# Shaping a nanobody against an F5/8 type C domain protein

Our target is an F5/8 type C domain-containing protein from Bacillus sp. FJAT-27231.

Target sequence: MTNGTWVNPQISSASYSDSYRGDPISNGQFIGWNAKSQYGWITLNFTEPQTFDSVKISAYGQPASSETYTLYKDGGIKIGQSTQMVSEAGSAFVIPVTSGTYSSLTIYVSVGVGQSWAEIQQVLLGFNN

Starting nanobody, numbered sequentially rather than by an antibody scheme: QVQLQESGGGLVQAGGSLRLSCAKSGRTLRIFIMGWFRQAPGKEREFVAAIVFSDGITNYADSVKGRFTILRDKGMNTAYLQMNSLEPEDTAVYYCAALLQDDSGKTYYGFWGQGTQVTVSS

The predicted pose of the binder on its target:
Amino acid sequence: MTNGTWVNPQISSASYSDSYRGDPISNGQFIGWNAKSQYGWITLNFTEPQTFDSVKISAYGQPASSETYTLYKDGGIKIGQSTQMVSEAGSAFVIPVTSGTYSSLTIYVSVGVGQSWAEIQQVLLGFNN
Amino acid sequence: QVQLQESGGGLVQAGGSLRLSCAKSGRTLRIFIMGWFRQAPGKEREFVAAIVFSDGITNYADSVKGRFTILRDKGMNTAYLQMNSLEPEDTAVYYCAALLQDDSGKTYYGFWGQGTQVTVSS
């Protein structure tokens, strides 16, 4: 069971593959992103470097599906990966990552069911060793 | 400044092959992730294939697995989509999209190309 302190960091900009929703950033914070496909990527460029060893993802599966989240830090270096069953009502899970101070987080998401969409509702950073 | 340019589209008969290219112009920013998407008339744009340049991981839409291969060049400025066993249902405008990183690797930027038409006749 994870008990970390979670921060929704300030985001200077975001870039992503495709999107079914509008801008994933509002008032400098991530508010959600729908990849509009089985595979997609989103990068969150932090306003200031963030120190963390865990990422908490809240996501929505439509339909419910097995989803794989691969996380990359600055330089395109993988720092964590997790596969989770994500429900239609929503699921939240913690992904352990290589601890460090990073200027960005890139999430590459894949969904195991064709024609399903990956939708991320929340991305929080924290510590949960 | 930085642009993505698709090329290699055209008319081909069913069962044929085409190779699409997506080239990044400019000397700044390096490709981190590149993908191909397509849009047929009256349909929403859909994912086709992607490659993560840093670790070489590739993914394909179920509809193209085994027929399409995404490749990257040694210079890290170009990705290709090799399309074999083409079917009329593959007819679409094909777009490339990329996530590029600055020289330090700290900031990332997204770009889309203008698209290239692929038409597969039955």

All structures here are computed, so take every effect on binding as a prediction, not a measurement.

## 1. Positions 32 and 105

Let's give the binder isoleucine in place of Phe32 and arginine in place of Gly105. Phe32, in CDR1, rests against target Tyr72, Gly76 and Thr106; Gly105, in CDR3, shares a backbone hydrogen bond with target Gly75.

As a result, much predicted affinity is lost, and the starting design remains our baseline. Ile32 reaches only target Gly75 and Gly76, while Arg105 trades the backbone bond for contact with target Asp74. Either loss could be responsible.

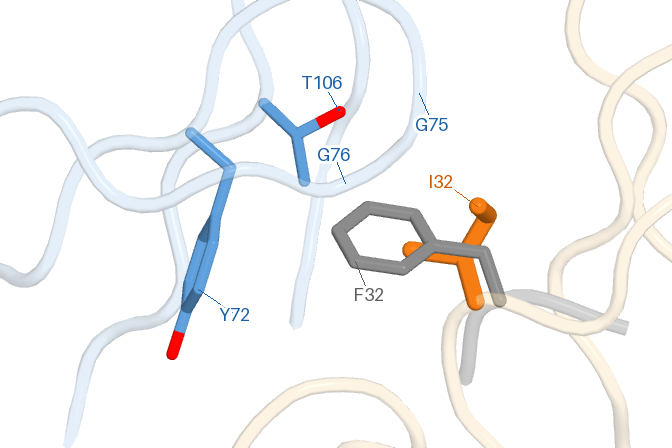
Isoleucine (orange) in place of Phe32 (gray), with target Tyr72, Gly75, Gly76 and Thr106 in blue. Each close-up shows one of several predicted models, with close polar atoms joined by dashes; only those that persist from model to model count as bonds in the text.

## 2. Position 109

Now take glutamine in place of Tyr109, a CDR3 residue that just grazes target Ser15.

This mutant shows sharply reduced binding in the prediction, and cannot be placed reliably on the target. So faint a contact doesn't explain so large an effect.

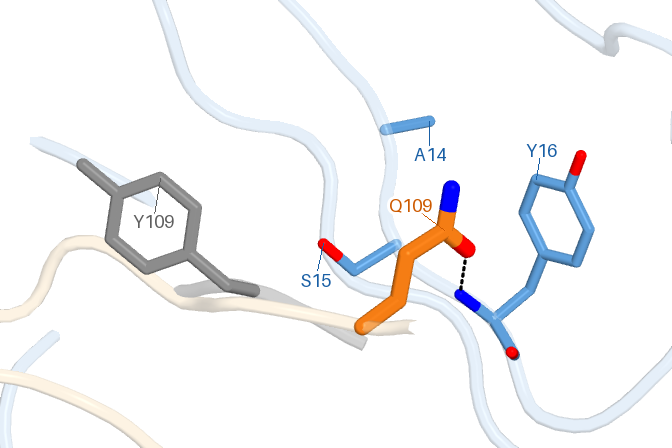
Glutamine in place of Tyr109, near target Ala14, Ser15 and Tyr16.

## 3. Positions 35, 55 and 108

Here we put asparagine in place of Gly35, serine in place of Asp55 and phenylalanine in place of Tyr108, one in each CDR. Gly35 brushes target Trp41, and Asp55 hydrogen-bonds to target Tyr72. Binder Tyr108 lies against target Thr43 and Ser104, bonds through its backbone to Asn45, and hydrogen-bonds to the target backbone at Lys73, Gly75 and Gly76.

Evaluating the trio gives a far looser predicted binder than the baseline, with no dependable pose. Losing the tyrosine hydroxyl might matter, but so might crowding at position 35.

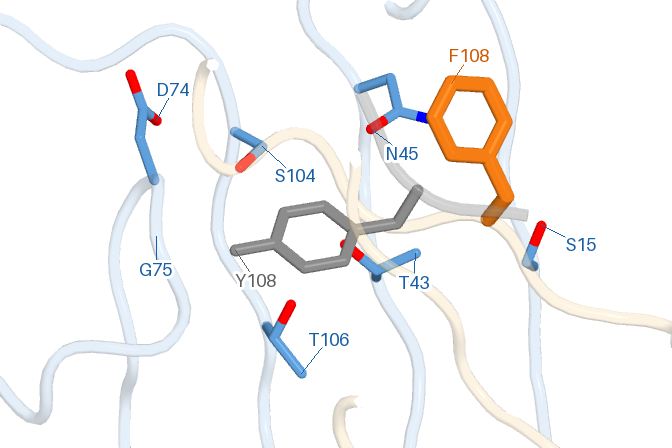
Phenylalanine in place of binder Tyr108, overlaid on the baseline pose near target Thr43, Asn45 and Gly75.

## 4. Positions 32, 99 and 108

This mutant has isoleucine in place of both Phe32 and Leu99, and phenylalanine in place of binder Tyr108. We've met the aromatics, which both reach target Gly76; Leu99, in CDR3, leans on target Trp41 and Thr43.

The combination likely disfavors complex formation, and heavily. No trustworthy pose emerges. All the replacements are hydrophobic, which suggests that greasiness alone is not enough.

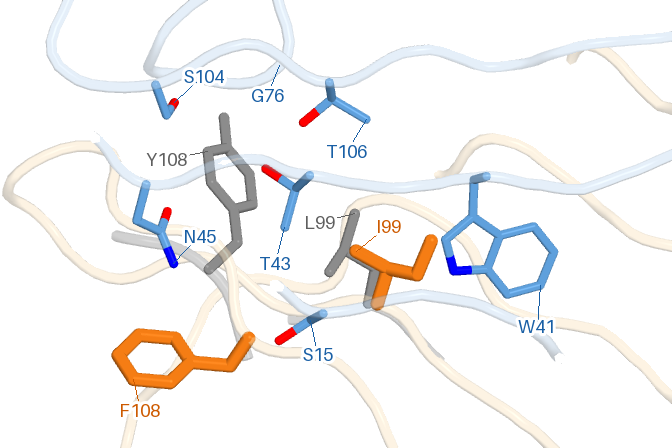
Phenylalanine in place of binder Tyr108 and isoleucine in place of Leu99, overlaid on the baseline pose near target Trp41 and Thr43.

## 5. Positions 33 and 59

Consider valine in place of Ile33 and arginine in place of Asn59. Ile33, in CDR1, sits on target Trp41. Asn59, in CDR2, touches target Tyr39 and hydrogen-bonds to the target's own Tyr108.

With these mutations, computed affinity falls steeply, and the docking becomes uncertain. Perhaps arginine is too long for that site, or valine covers the tryptophan less well.

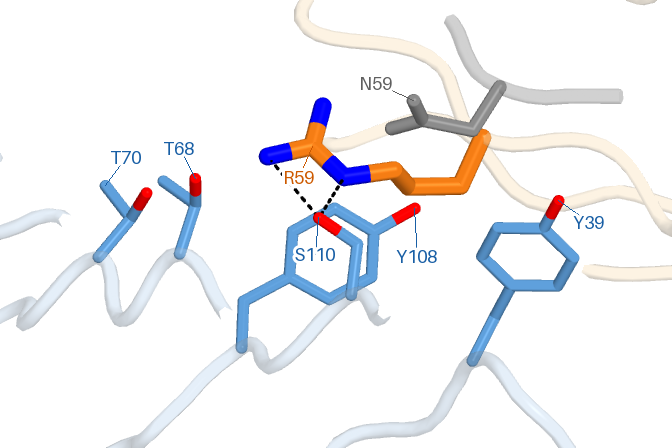
Arginine in place of Asn59, near target Tyr39 and Tyr108.

## 6. Positions 32 and 106

Next comes threonine in place of Phe32, removing the ring beside target Tyr72, and histidine in place of Lys106, which touches target Ser103 from CDR3.

The mutant shows greatly reduced modelled binding and no convincing pose. We might suspect the missing ring, but cannot separate it from the histidine.

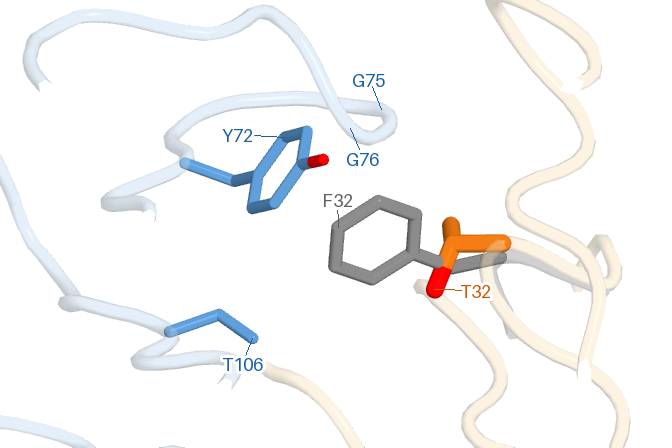
Threonine in place of Phe32, near target Tyr72, Gly76 and Thr106.

## 7. Positions 108 and 109

What about arginine in place of binder Tyr108 and lysine in place of Tyr109? The first tyrosine spans target Thr43 and the Gly75 loop; the second skims target Ser15.

The pair yields a much looser predicted binder than the baseline. Arg108 gives up the tyrosine's contacts for a backbone bond to target Ser15, and binder Thr107 now meets target Thr43. The adjacent positive charges may be shifting CDR3.

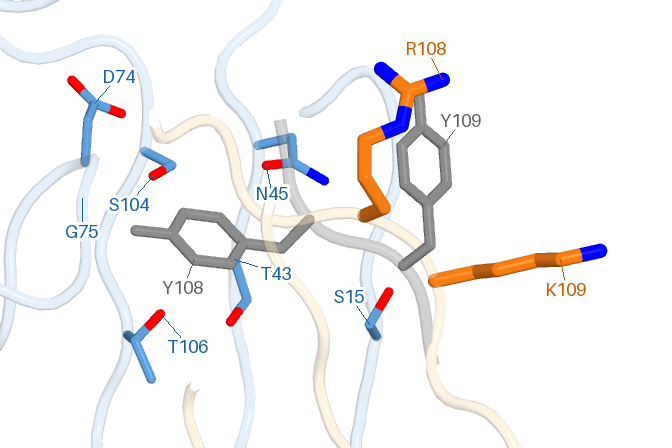
Arginine and lysine in place of binder Tyr108 and Tyr109, near target Ser15, Thr43 and Asn45.

## 8. Position 108

Now we try serine in place of binder Tyr108 alone, removing the side chain that reaches the target's Gly75 loop.

This likely favors complex formation, and the mutant becomes our baseline. Ser108 keeps the contact with target Thr43 and the backbone bond to Asn45, but lets go of the loop. Apparently those loop bonds are dispensable, and a small residue may let CDR3 settle more comfortably.

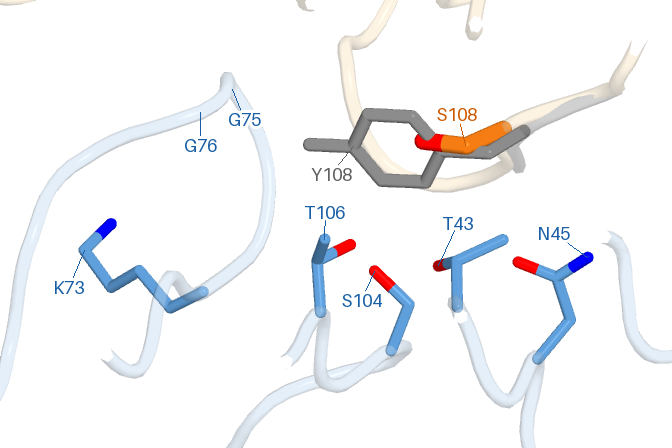
Serine in place of binder Tyr108, near target Thr43, Asn45 and Gly75.

## 9. Positions 32, 33 and 50

We add glutamate in place of Phe32, phenylalanine in place of Ile33 and glycine in place of Ala50. Phe32 and Ile33 cover target Tyr72 and Trp41 respectively; Ala50, in CDR2, lightly touches target Trp41 and Tyr108.

As a result, a great deal of predicted affinity is lost, and the pose is unresolved. A charge on an aromatic patch, or excess bulk against the tryptophan, could account for it.

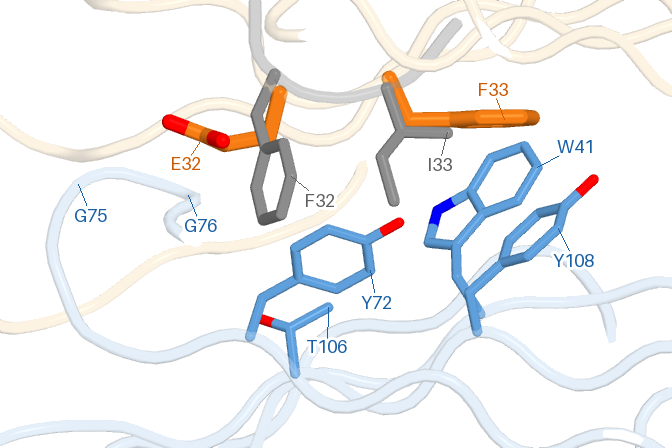
Glutamate in place of Phe32 and phenylalanine in place of Ile33, overlaid on the baseline pose near target Trp41 and Tyr72.

## 10. Position 109

We return to glutamine in place of Tyr109, now beside Ser108. The tyrosine still only grazes target Ser15.

The mutant shows reduced predicted binding, so we leave it. Gln109 grazes the same serine, to which binder Ser108 gains a backbone bond. Meanwhile, binder Glu44 loses target Tyr20, and Lys106 loses its backbone bond to target Ser104. The effect may therefore be indirect, through how the binder sits.

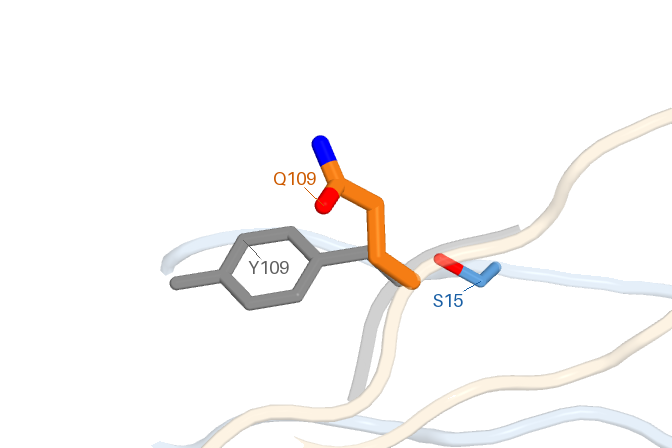
Glutamine in place of Tyr109, beside target Ser15.

## 11. Positions 57 and 101

Take lysine in place of Ile57 and serine in place of Gln101. Ile57, in CDR2, scarcely reaches target Tyr72; Gln101, in CDR3, rests on target Gly75.

Evaluated together, they give a tighter predicted binder than the baseline, and we keep both. Lys57 lies against target Tyr108, and Ser101 stays on Gly75. Binder Phe32 gains target Gly75 and Ala50 gains target Trp41, although Glu44 loses target Tyr20. Lysine's long chain may suit the aromatic ring, or the smaller serine may allow a closer approach.

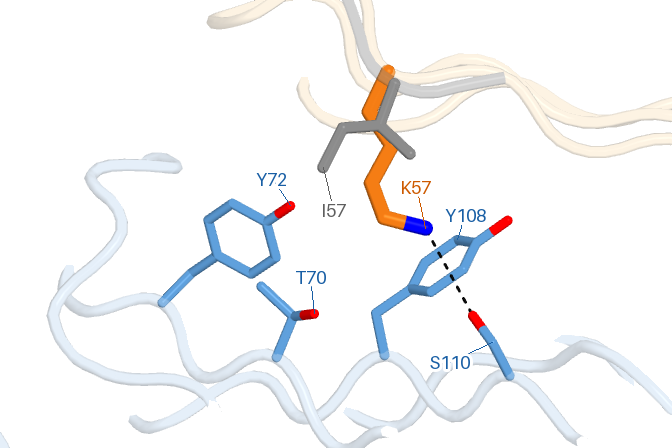
Lysine in place of Ile57, near target Tyr72 and Tyr108.

## 12. Positions 105, 109 and 110

Within CDR3, we put asparagine in place of both Gly105 and Gly110, and glutamine in place of Tyr109. The glycines make backbone bonds to target Gly75 and Ser15 respectively, and the tyrosine skims Ser15.

These mutations likely favor complex formation, and all join the baseline. Asn110 keeps its backbone bond, nestles against target Ser15 and Tyr16, and hydrogen-bonds to Trp41 and the Tyr16 backbone. Asn105 loses the Gly75 bond, and Gln109 stays peripheral. Binder Lys106 gains target Asp74, while Asp55, Lys57 and Leu99 release target Tyr72, Tyr108 and Thr43 respectively. The amide at 110 is a plausible source of the gain, but no mutant isolates it.

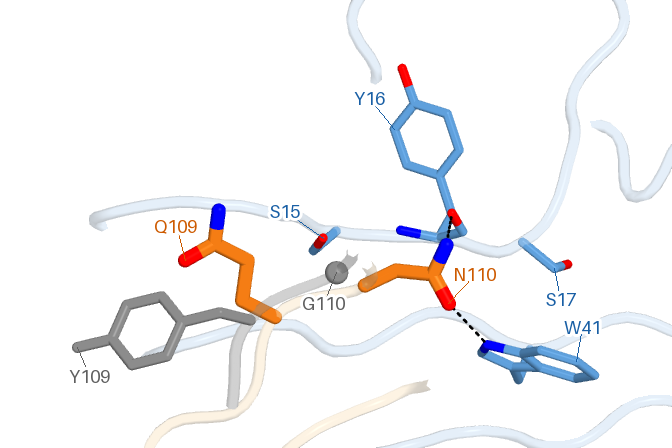
Asparagine in place of Gly110 and glutamine in place of Tyr109, near target Ser15, Tyr16 and Trp41.

## 13. Position 30

Over in CDR1, we try histidine in place of Arg30, which hydrogen-bonds to the backbone of target Gly75.

Predicted affinity is neither appreciably gained nor lost, so arginine stays. Histidine makes the same bond, suggesting that either donor serves. New contacts from binder Glu44 to target Tyr20, and Ala97 to target Trp41, bring no evident benefit.

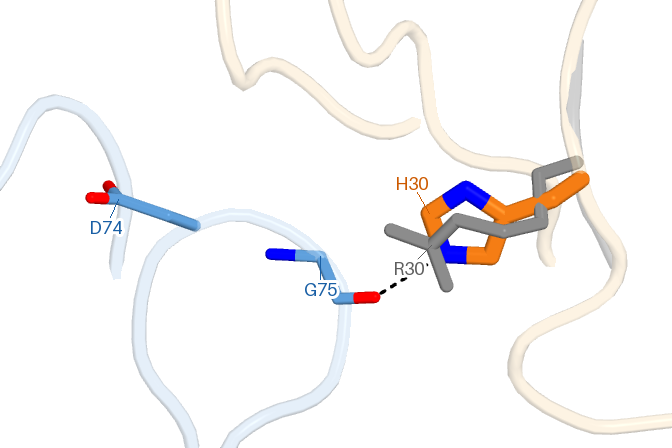
Histidine in place of Arg30, near target Asp74 and Gly75.

## 14. Positions 106, 108 and 110

Here we have histidine in place of both Lys106 and Asn110, and asparagine in place of Ser108. On the target, Lys106 engages Asp74 and Ser104; Ser108 holds Thr43 and Asn45; and Asn110 links Ser15, Tyr16 and Trp41.

This mutant shows reduced computed binding and is set aside. His106 hydrogen-bonds to target Asp74, and Asn108 to target Thr43 and Thr106. Yet the Ser104 bond disappears, His110 touches Trp41 without bonding to it, and binder Phe32 and Ser101 lose target Gly75. The new bonds may come at the expense of the surrounding fit.

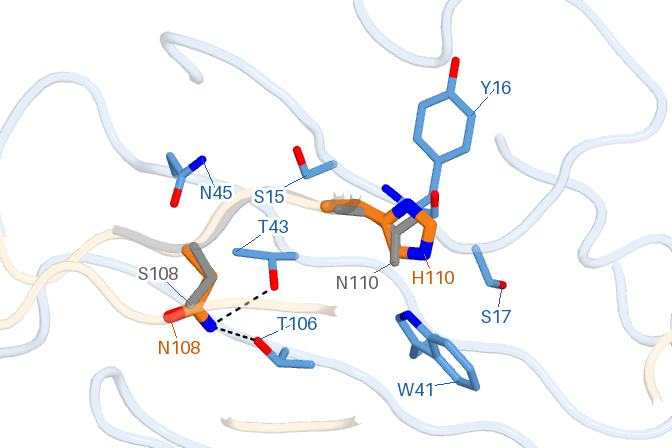
Histidine in place of Asn110 and asparagine in place of Ser108, near target Tyr16, Trp41 and Thr43.

## 15. Positions 108, 109 and 110

Now put tyrosine in place of both Ser108 and Gln109, and leucine in place of Asn110. Ser108 sits on target Thr43, Gln109 brushes target Ser15, and Asn110 bonds to target Ser15, Tyr16 and Trp41.

The set likely disfavors complex formation by a wide margin, leaving no reliable pose. Leucine cannot make the amide's hydrogen bonds, and bulk returns at 108; both may contribute.

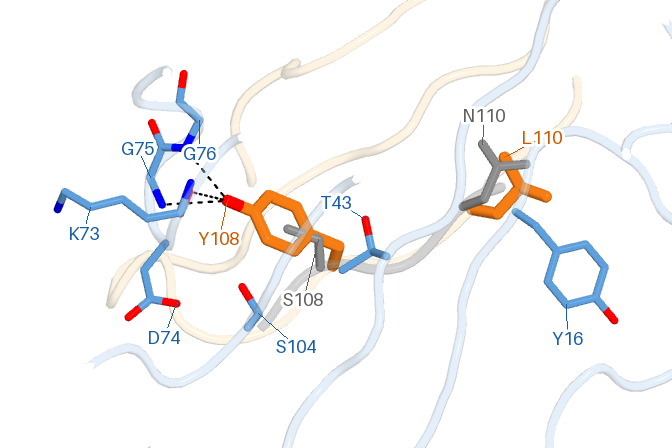
Tyrosine in place of Ser108 and leucine in place of Asn110, near target Tyr16, Thr43 and Gly75.

## What this target wants

Our best design is mutant 12, carrying Lys57, Ser101, Asn105, Ser108, Gln109 and Asn110. It is predicted to bind far better than the start, with a confidently modelled interface.

Its sequence: QVQLQESGGGLVQAGGSLRLSCAKSGRTLRIFIMGWFRQAPGKEREFVAAIVFSDGKTNYADSVKGRFTILRDKGMNTAYLQMNSLEPEDTAVYYCAALLSDDSNKTSQNFWGQGTQVTVSS

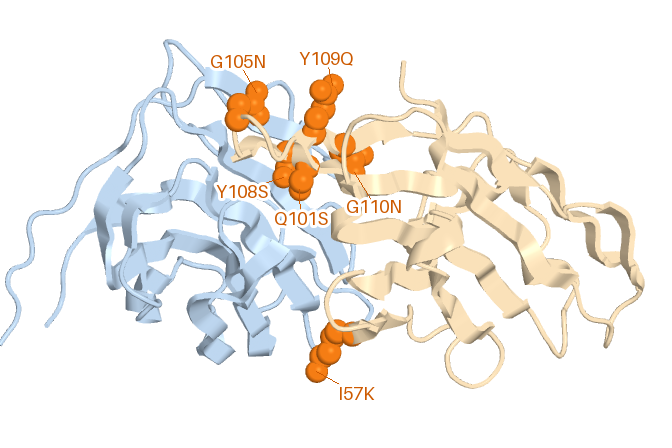
The final complex, with the target pale blue, the binder pale orange and side chains changed from the start as orange spheres.

The predictions favor hydrophobic cover for the target's aromatics: binder Phe32 and Val52 on Tyr72, Phe47 on Tyr39, and Ile33, Phe37, Ala50 and Leu99 around Trp41. Nearby, binder Asn59 bonds to target Tyr108, and arginine or histidine at 30 bonds to target Gly75. Framework Glu44 and Arg45, never varied, form salt bridges with target Lys36 and Asp18.

In CDR3, the clearest preference is for a small serine over tyrosine at 108. Serine at 101 and asparagine at 110 also look suitable, though each arrives with other mutations. Position 109 depends on context: glutamine hurts alone, yet is accommodated alongside Asn105 and Asn110.

On the evidence of combined mutations, the predictions argue against removing the ring at 32, reshaping the residues around target Trp41, placing positive charges at both 108 and 109, or giving up the amide at 110.